Q: What is the target?

A: A phage gp6-like head-tail connector protein from Bacillota, or possibly one domain of it.

Q: And the site?

A: A patch of helices with neighboring loops, mixing hydrophobic and charged side chains.

Q: The target sequence is: MLTIEEVKQYLHLDSDAEDDYLRILILLAGEMCENYTRLAMPDELPESYKQAMLVCIGYFFEQRDGTKNGVPSIFYTLLRPYRKAAF

The starting binder, a nanobody, is: EVQLVESGGGLVQAGESLRLSCAASGSISNFGVVGWYRQPPGKQREGVAAIAGGGATGYAESVKGRFAISKANAKNTVYLQMNSLRPEDTAVYYCKVHGSSGDYWGQGTQVTVSS

In silico complex, binder last:
């Protein structure tokens, strides 16, 4: 599981001021990952899966002006190995 | 200054539904992410659902499949549809806007689910 402490290290945050925001960004990133992979989030996150979540969280953390859900393309590249085939 | 007003809470029996509203004084299309949080009796506030400006949504595991967050930009309102309610969903529910000009909380609305 991705912890709030790991997110704060990624974003270089030293305080608890953004904790509420980070907690809901973890929820948002998790759902986006599950939607792309078409699979429930694994109990033990592979490193590239964790990195995809962090990229997504960082994107929303910086985009506070009602931006679209267009995450960086690396998000999809990191998750592709975990994606269930669809028809 | 943005003001948020939650409404739609109440007392219901387990299995019933409620729809919470969070009305904003400014355009919600100018907000980054809007979150619903809840504070159960005697517990810390926890995140429940989120909606991004582009429409992406996320949910806590305990509410997936039962709750749905949505927004109506023309009404400056974010909704939380709560179905199949359980006694453990009893809490004060808050909406919060995470915007570039600051974070804003609503006053909270009580949801009580009896068995």
């Amino acid at each position: 599981m991705l912890t709030i402490e790991e997110v704060k290290q990624y974003l270089h945050l030293d305080s608890d001021a953004e904790d509420d925001y980070l907690r809901i960004l973890i929820l948002l990133a998790g759902e986006m990952c599950e939607n792309y992979t078409r699979l429930a989030m694994p109990d033990e996150l592979p490193e590239s899966y964790k990195q995809a979540m962090l990229v997504c969280i960082g994107y929303f953390f910086e985009q506070r002006d009602g931006t679209k859900n267009g995450v960086p393309s690396i998000f999809y590249t990191l998750l592709r190995p975990y994606r269930k085939a669809a028809f | 200054e943005v003001q948020l007003v939650e409404s739609g809470g109440g007392l219901v029996q387990a299995g019933e539904s409620l729809r919470l509203s969070c009305a904003a004084s400014g355009s919600i299309s100018n907000f980054g992410v809007v979150g619903w949080y809840r504070q159960p009796p005697g517990k810390q506030r926890e995140g429940v659902a989120a909606i991004a400006g582009g429409g992406a949504t996320g949910y806590a595991e305990s509410v997936k499949g039962r709750f749905a967050i949505s927004k109506a930009n023309a009404k400056n309102t974010v909704y939380l549809q709560m179905n199949s309610l359980r006694p453990e969903d009893t809490a004060v529910y808050y909406c919060k806007v995470h915007g570039s000009s600051g974070d804003y909380w609503g006053q909270g609305t009580q949801v009580t689910v009896s068995s």

How are replacements judged?

A: All structures and outcomes are computed by modelling the complex, not measured. Each variant is compared with the working design, the best so far. Numbering runs sequentially along each chain, not by an antibody scheme. Replaced residues are the binder's, and the residues they touch are the target's.

Q: In G58V/G99P, Gly58 of CDR2 grazes Leu27, Leu28 and Glu31, and Gly99 of CDR3 grazes Arg64. Is the prediction better, worse or the same?

A: Worse. Val58 rests on the same residues and Pro99 on Gln63 and Arg64, but hydrogen bonds to the target's Gly66 and Asp20 disappear, as does packing on its Met32. The added bulk may shift the binder.

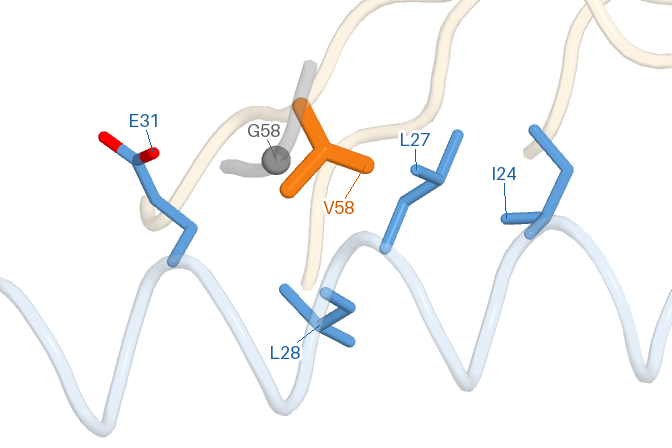
G58V beside the target's Leu27, Leu28 and Glu31, with the old side chain gray, the new one orange and target residues blue. Here and below, any dashes link polar atoms that lie close in one sampled model; the discussion ignores those that don't recur across predictions.

Q: A56E/G58R changes that same Gly58 and CDR2's Ala56, which lies against Met32. Is it a stronger predicted binder?

A: No, far weaker, with no reliable docking. Large charged groups may suit this hydrophobic stretch poorly.

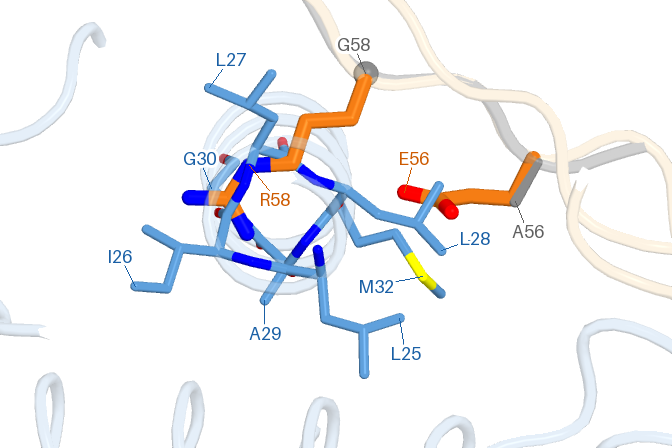
A56E/G58R laid onto the earlier pose, near the target's Leu27, Leu28 and Met32.

Q: In G54F/S100Y, CDR2's Gly54 shares a backbone hydrogen bond with Thr67, and CDR3's Ser100 touches Arg64 and Asp65. What is the predicted verdict?

A: No real change. Phe54 meets Met32, Phe60 and Gly70, while Tyr100 finds no lasting partner. Gains and losses may cancel.

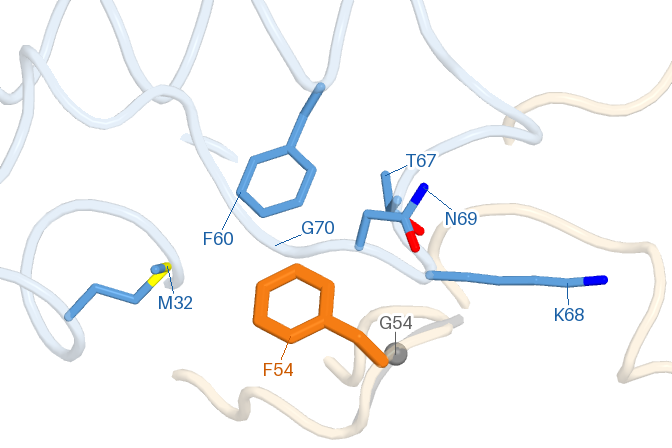
G54F among the target's Met32, Phe60 and Gly70.

Q: In G32Q/H98L, CDR1's Gly32 bonds backbone to backbone with Arg64, and CDR3's His98 rests on Tyr21 and Ile24. Should binding hold, rise or fall?

A: It is predicted to fall sharply. The complex becomes too uncertain to show which replacement is responsible.

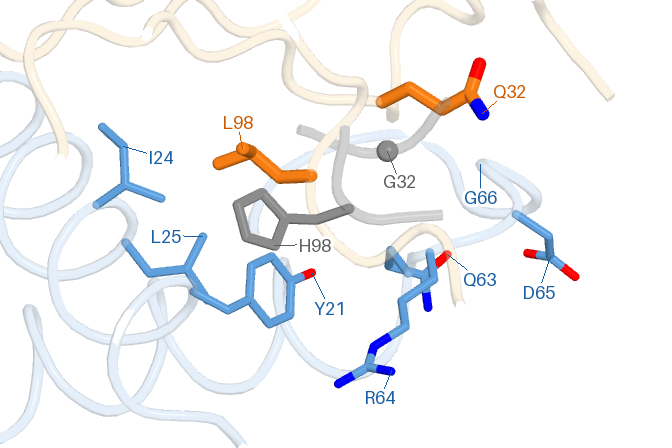
G32Q/H98L near the target's Tyr21, Ile24 and Arg64.

Q: Is H98D alone, replacing that ring on Tyr21 and Ile24, likely to be harmful?

A: Yes, severely so in the prediction, which finds no dependable pose. In this design, losing ring packing and adding negative charge near the target's Asp20 may be costly.

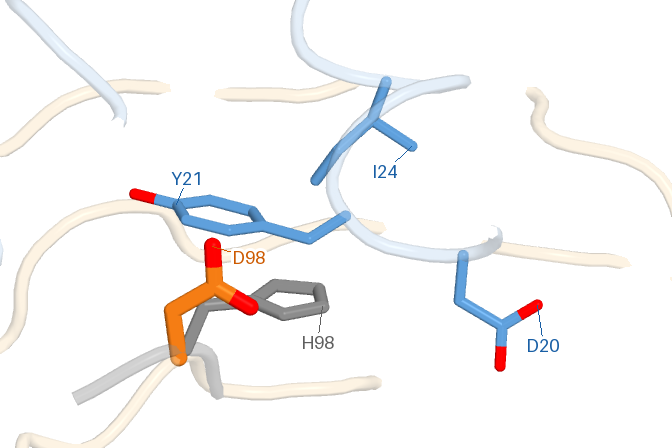
H98D laid onto the earlier pose, by the target's Asp20, Tyr21 and Ile24.

Q: Rate Y59N, where CDR2's Tyr59 only brushes Leu27 and Glu31.

A: Beneficial, by prediction, and it becomes the working design. Asn59 hydrogen-bonds to Glu31 through both backbone and side chain, and the binder's Ala60 settles on Leu27. The smaller polar residue probably allows a closer approach.

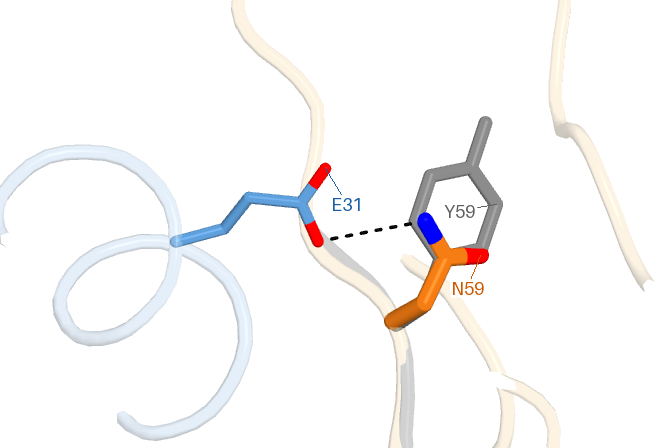
Y59N next to the target's Glu31.

Q: G58A/H98D changes the glycine skimming Leu27, Leu28 and Glu31, and the histidine on Tyr21 and Ile24. Better, worse or the same?

A: Predicted to be far worse, without a credible pose. H98D did this alone, so little can be learned about Ala58.

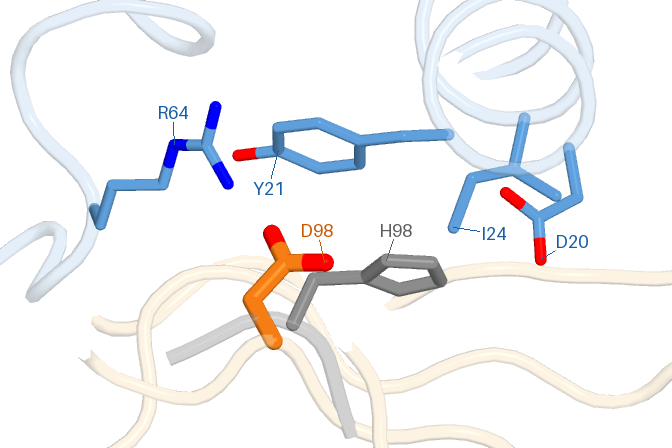
H98D overlaid on the earlier pose, near the target's Asp20, Tyr21, Ile24 and Arg64.

Q: Does H98Y, at that same contact with Tyr21 and Ile24, give a stronger binder?

A: No, the prediction is about equivalent. Tyr98 keeps both contacts, so one ring apparently substitutes for another. His98 stays.

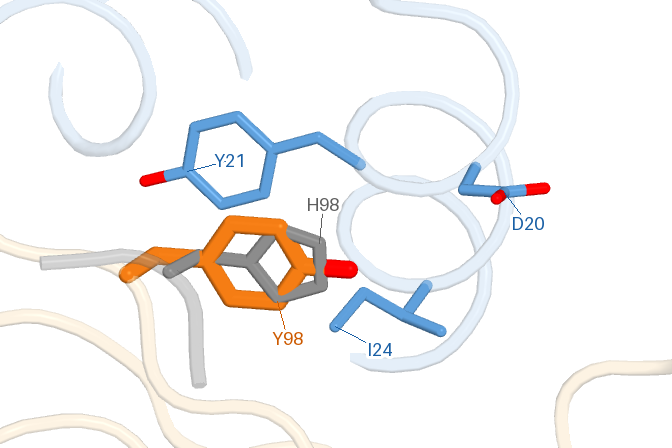
H98Y beside the target's Tyr21 and Ile24.

Q: In G53N/G99R, CDR2's Gly53 hardly reaches Gly66, and Gly99 hardly reaches Arg64. The verdict?

A: Favorable, with stronger predicted binding, and both enter the working design. Asn53 hydrogen-bonds to the Gly66 backbone, Arg99 forms a salt bridge with Asp65, and the binder's Ser100 gains hydrogen bonds to Asp65. This target loop seems to welcome polar partners, though the two effects cannot be separated.

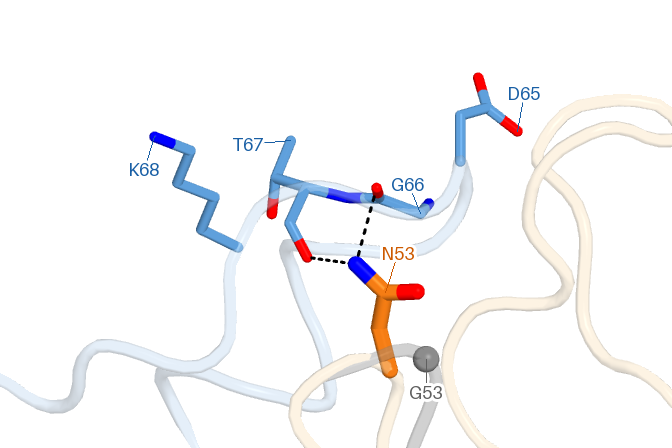
G53N alongside the target's Asp65, Gly66 and Thr67.

Q: In G54S/S100Y, Gly54 now grazes Asn69, and Ser100 has those bonds to Asp65. Is binding kept, gained or lost?

A: Some is expected to be lost. Ser54 makes no stable contact, and Tyr100 keeps only the backbone bond. Losing the serine's side-chain bond may contribute.

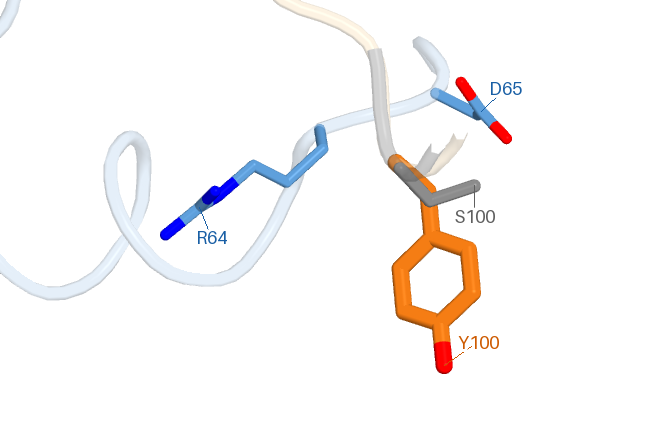
S100Y by the target's Arg64 and Asp65.

Q: Is G54P, at the glycine grazing Asn69, likely to be harmful?

A: No, it is predicted to be neutral and is not kept. Pro54 has no regular partner and the binder's Asn53 loses its bond to Gly66, so the contacts do not explain the tie.

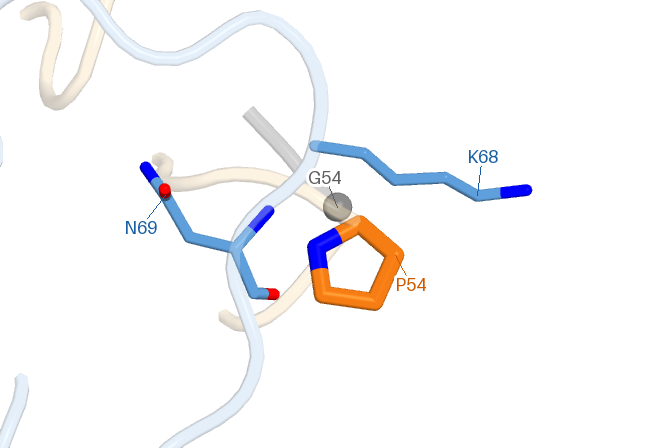
G54P near the target's Lys68 and Asn69.

Q: Rate A56F/H98D, where Ala56 touches Met32 and His98 now rests on Tyr21.

A: Beneficial in the prediction, and both join the working design. Phe56 covers Met32 and Gly70. Asp98 still touches Tyr21, although it sits near the like-charged Glu18. The binder's Lys96 loses a salt bridge to Asp20, while its Asp103 no longer lies close to Glu18. The new ring may drive the gain, and the polar anchors added earlier may make Asp98 tolerable, but neither idea is tested separately.

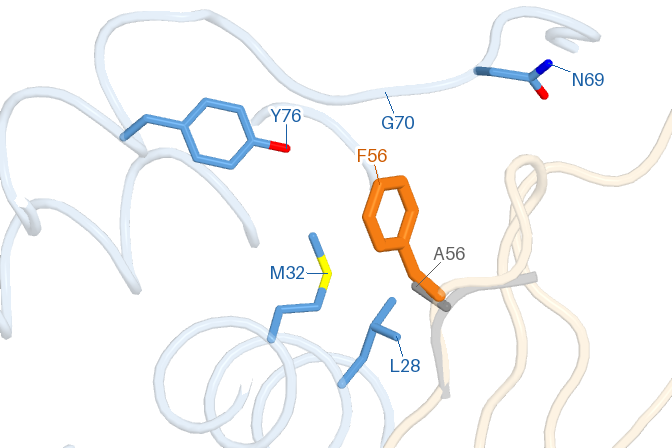
A56F with the target's Leu28, Met32 and Gly70.

Q: G32A/F56T changes the glycine bonded to the Arg64 backbone and the ring on Met32 and Gly70. Better, worse or the same?

A: Far worse, as modelled. Ala32 touches Arg64 without the hydrogen bond, Thr56 reaches only Met32, and the binder's Asn53 loses its bond to Gly66. Either replacement could loosen the fit.

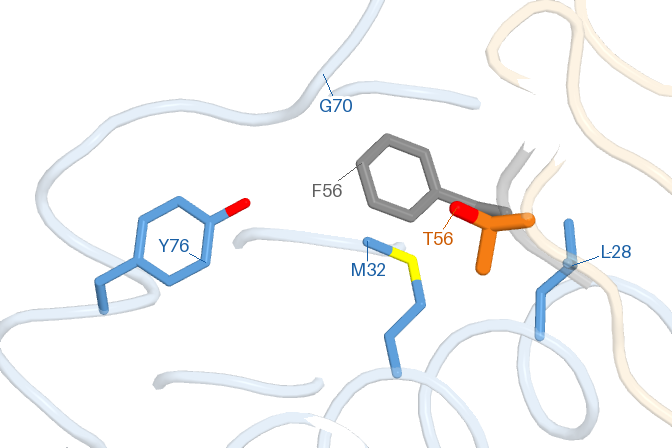
F56T near the target's Met32 and Gly70.

Q: Is G58R alone, at the glycine skimming Leu27, Leu28 and Glu31, a stronger binder?

A: No, it is predicted to be much weaker, with no settled pose. Arginine could in principle pair with Glu31, but there is probably too little room against the helix.

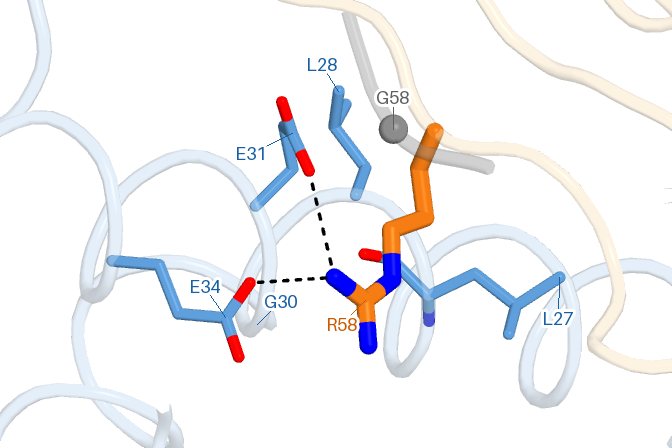
G58R beside the target's Leu27, Leu28 and Glu31.

Q: In S29Y/N53F, CDR1's Ser29 brushes Gly66 and Thr67, and Asn53 bonds to Gly66. The verdict?

A: Strongly unfavorable for predicted binding. Tyr29 holds no contact, while Phe53 presses on the target's Tyr59, Phe60, Gln63, Gly66 and Lys68. The binder's Gly32 loses its backbone bond, its Val33 leaves Leu25 and Phe60, and its Glu61 nears the like-charged Glu34. The ring may wedge the surfaces out of register.

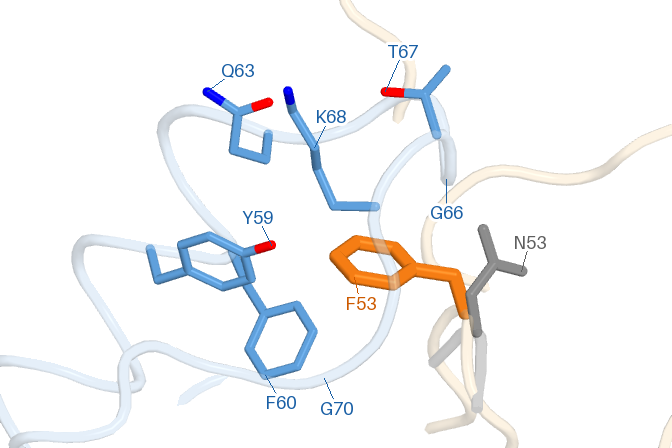
N53F among the target's Tyr59, Phe60, Gln63, Gly66 and Lys68.

Q: N30R changes a CDR1 asparagine that skims the loop from Arg64 to Thr67. Does binding hold, rise or fall?

A: It is expected to hold, and the working design is unchanged. Arg30 stays just as marginal, suggesting a peripheral position.

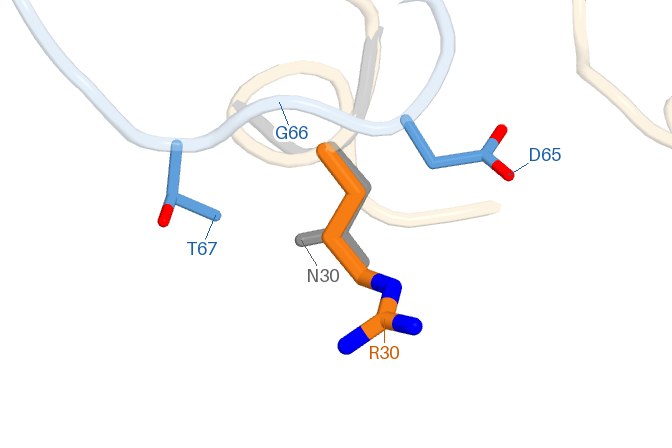
N30R near the target's Asp65, Gly66 and Thr67.

Q: Is F56D/S100N likely to be harmful, with Phe56 on Met32 and Gly70, and Ser100 bonded to Asp65?

A: Yes, very harmful by prediction, leaving no trustworthy pose. A carboxylate probably suits Met32 poorly, though Asn100 may share the blame.

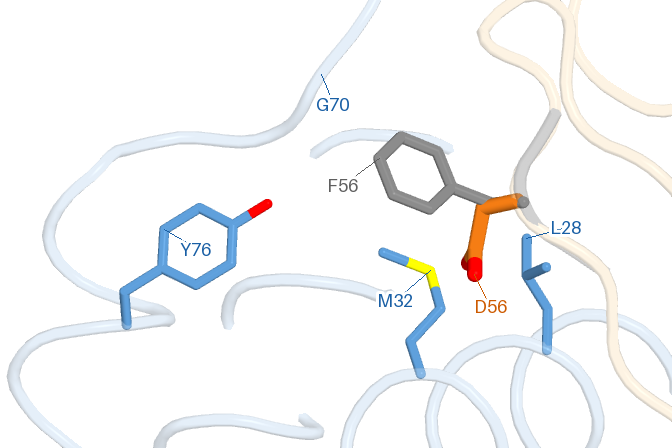
F56D laid onto the earlier pose, by the target's Met32 and Gly70.

Q: Rate K96N/R99Y, where CDR3's Lys96 lightly touches Asp20 and Tyr21, and Arg99 pairs with Asp65.

A: Very harmful, the prediction says. Asn96 has no steady partner, and Tyr99 touches Asp65 without a salt bridge. The binder's Ser100 loses its side-chain bond, and its Trp105 leaves Asp20. Removing two positive charges facing acidic residues is a plausible cause.

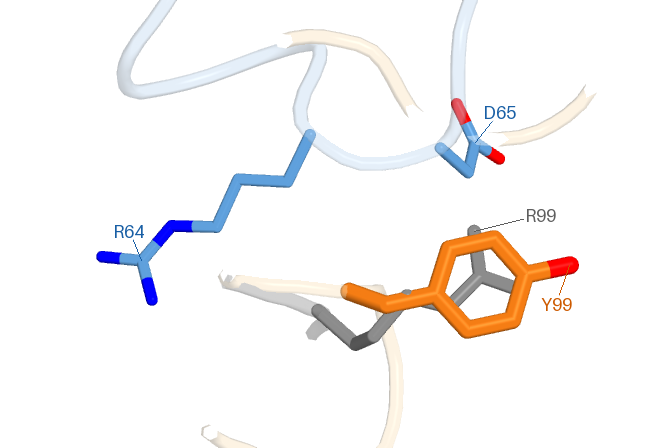
R99Y beside the target's Arg64 and Asp65.

Q: In G35N/K96R, CDR1's Gly35 grazes Ile24, and Lys96 grazes Asp20 and Tyr21. Better, worse or the same?

A: Predicted to be far worse. Asn35 meets Ile24, Arg96 meets Tyr21, and the binder's Asp98 gains a salt bridge to Arg64. However, its Val33 leaves Leu25 and its Trp105 leaves Asp20, so the extra bulk may disturb the existing fit.

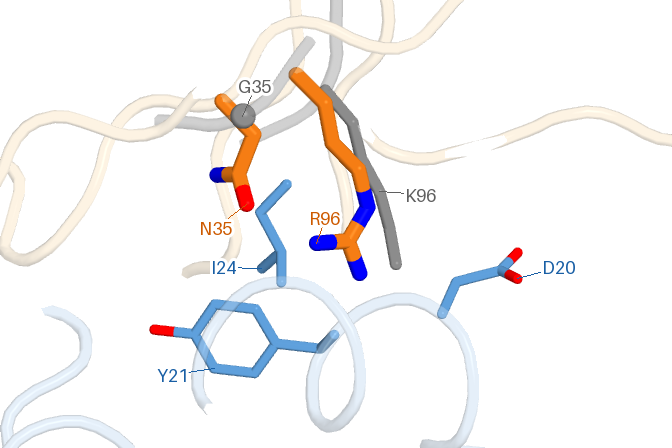
G35N/K96R near the target's Asp20, Tyr21 and Ile24.

Q: Which design is best overall?

A: The one carrying G53N/A56F/Y59N/H98D/G99R, predicted to bind far better than the start, with a confidently modelled interface. Its sequence is: EVQLVESGGGLVQAGESLRLSCAASGSISNFGVVGWYRQPPGKQREGVAAIANGGFTGNAESVKGRFAISKANAKNTVYLQMNSLRPEDTAVYYCKVDRSSGDYWGQGTQVTVSS

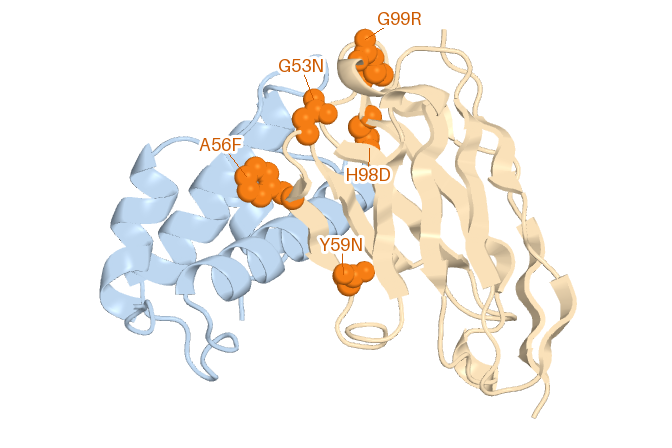
The whole final complex, with the target pale blue, the binder pale orange and side chains that differ from the start as orange spheres.

Q: What does this target want from a binder?

A: The predictions favor a close hydrophobic fit bordered by polar anchors. The binder's Val33, Ala50 and Ala52 cover the target's Tyr21, Ile24, Leu25, Leu28 and Phe60, with an aromatic ring at binder position 56 on Met32.

Around them, the binder's Asn59 bonds to Glu31 and its Lys64 pairs with Glu34, while its Tyr37, Arg45 and Trp105 meet Asp20. The target's loop is held by the binder's Gly32 at Arg64 and Asn53 at Gly66, with a positive Arg99 and a small polar Ser100 at Asp65.

The predictions favor keeping glycine at binder positions 32, 35 and 58, though only arginine at 58 is tested alone. They also lean against acids at 56, a bulky ring at 53 and replacing Lys96, all on evidence from paired replacements. Positions 30 and 54 seem more forgiving, while Asp98 is tolerated only alongside the other retained changes.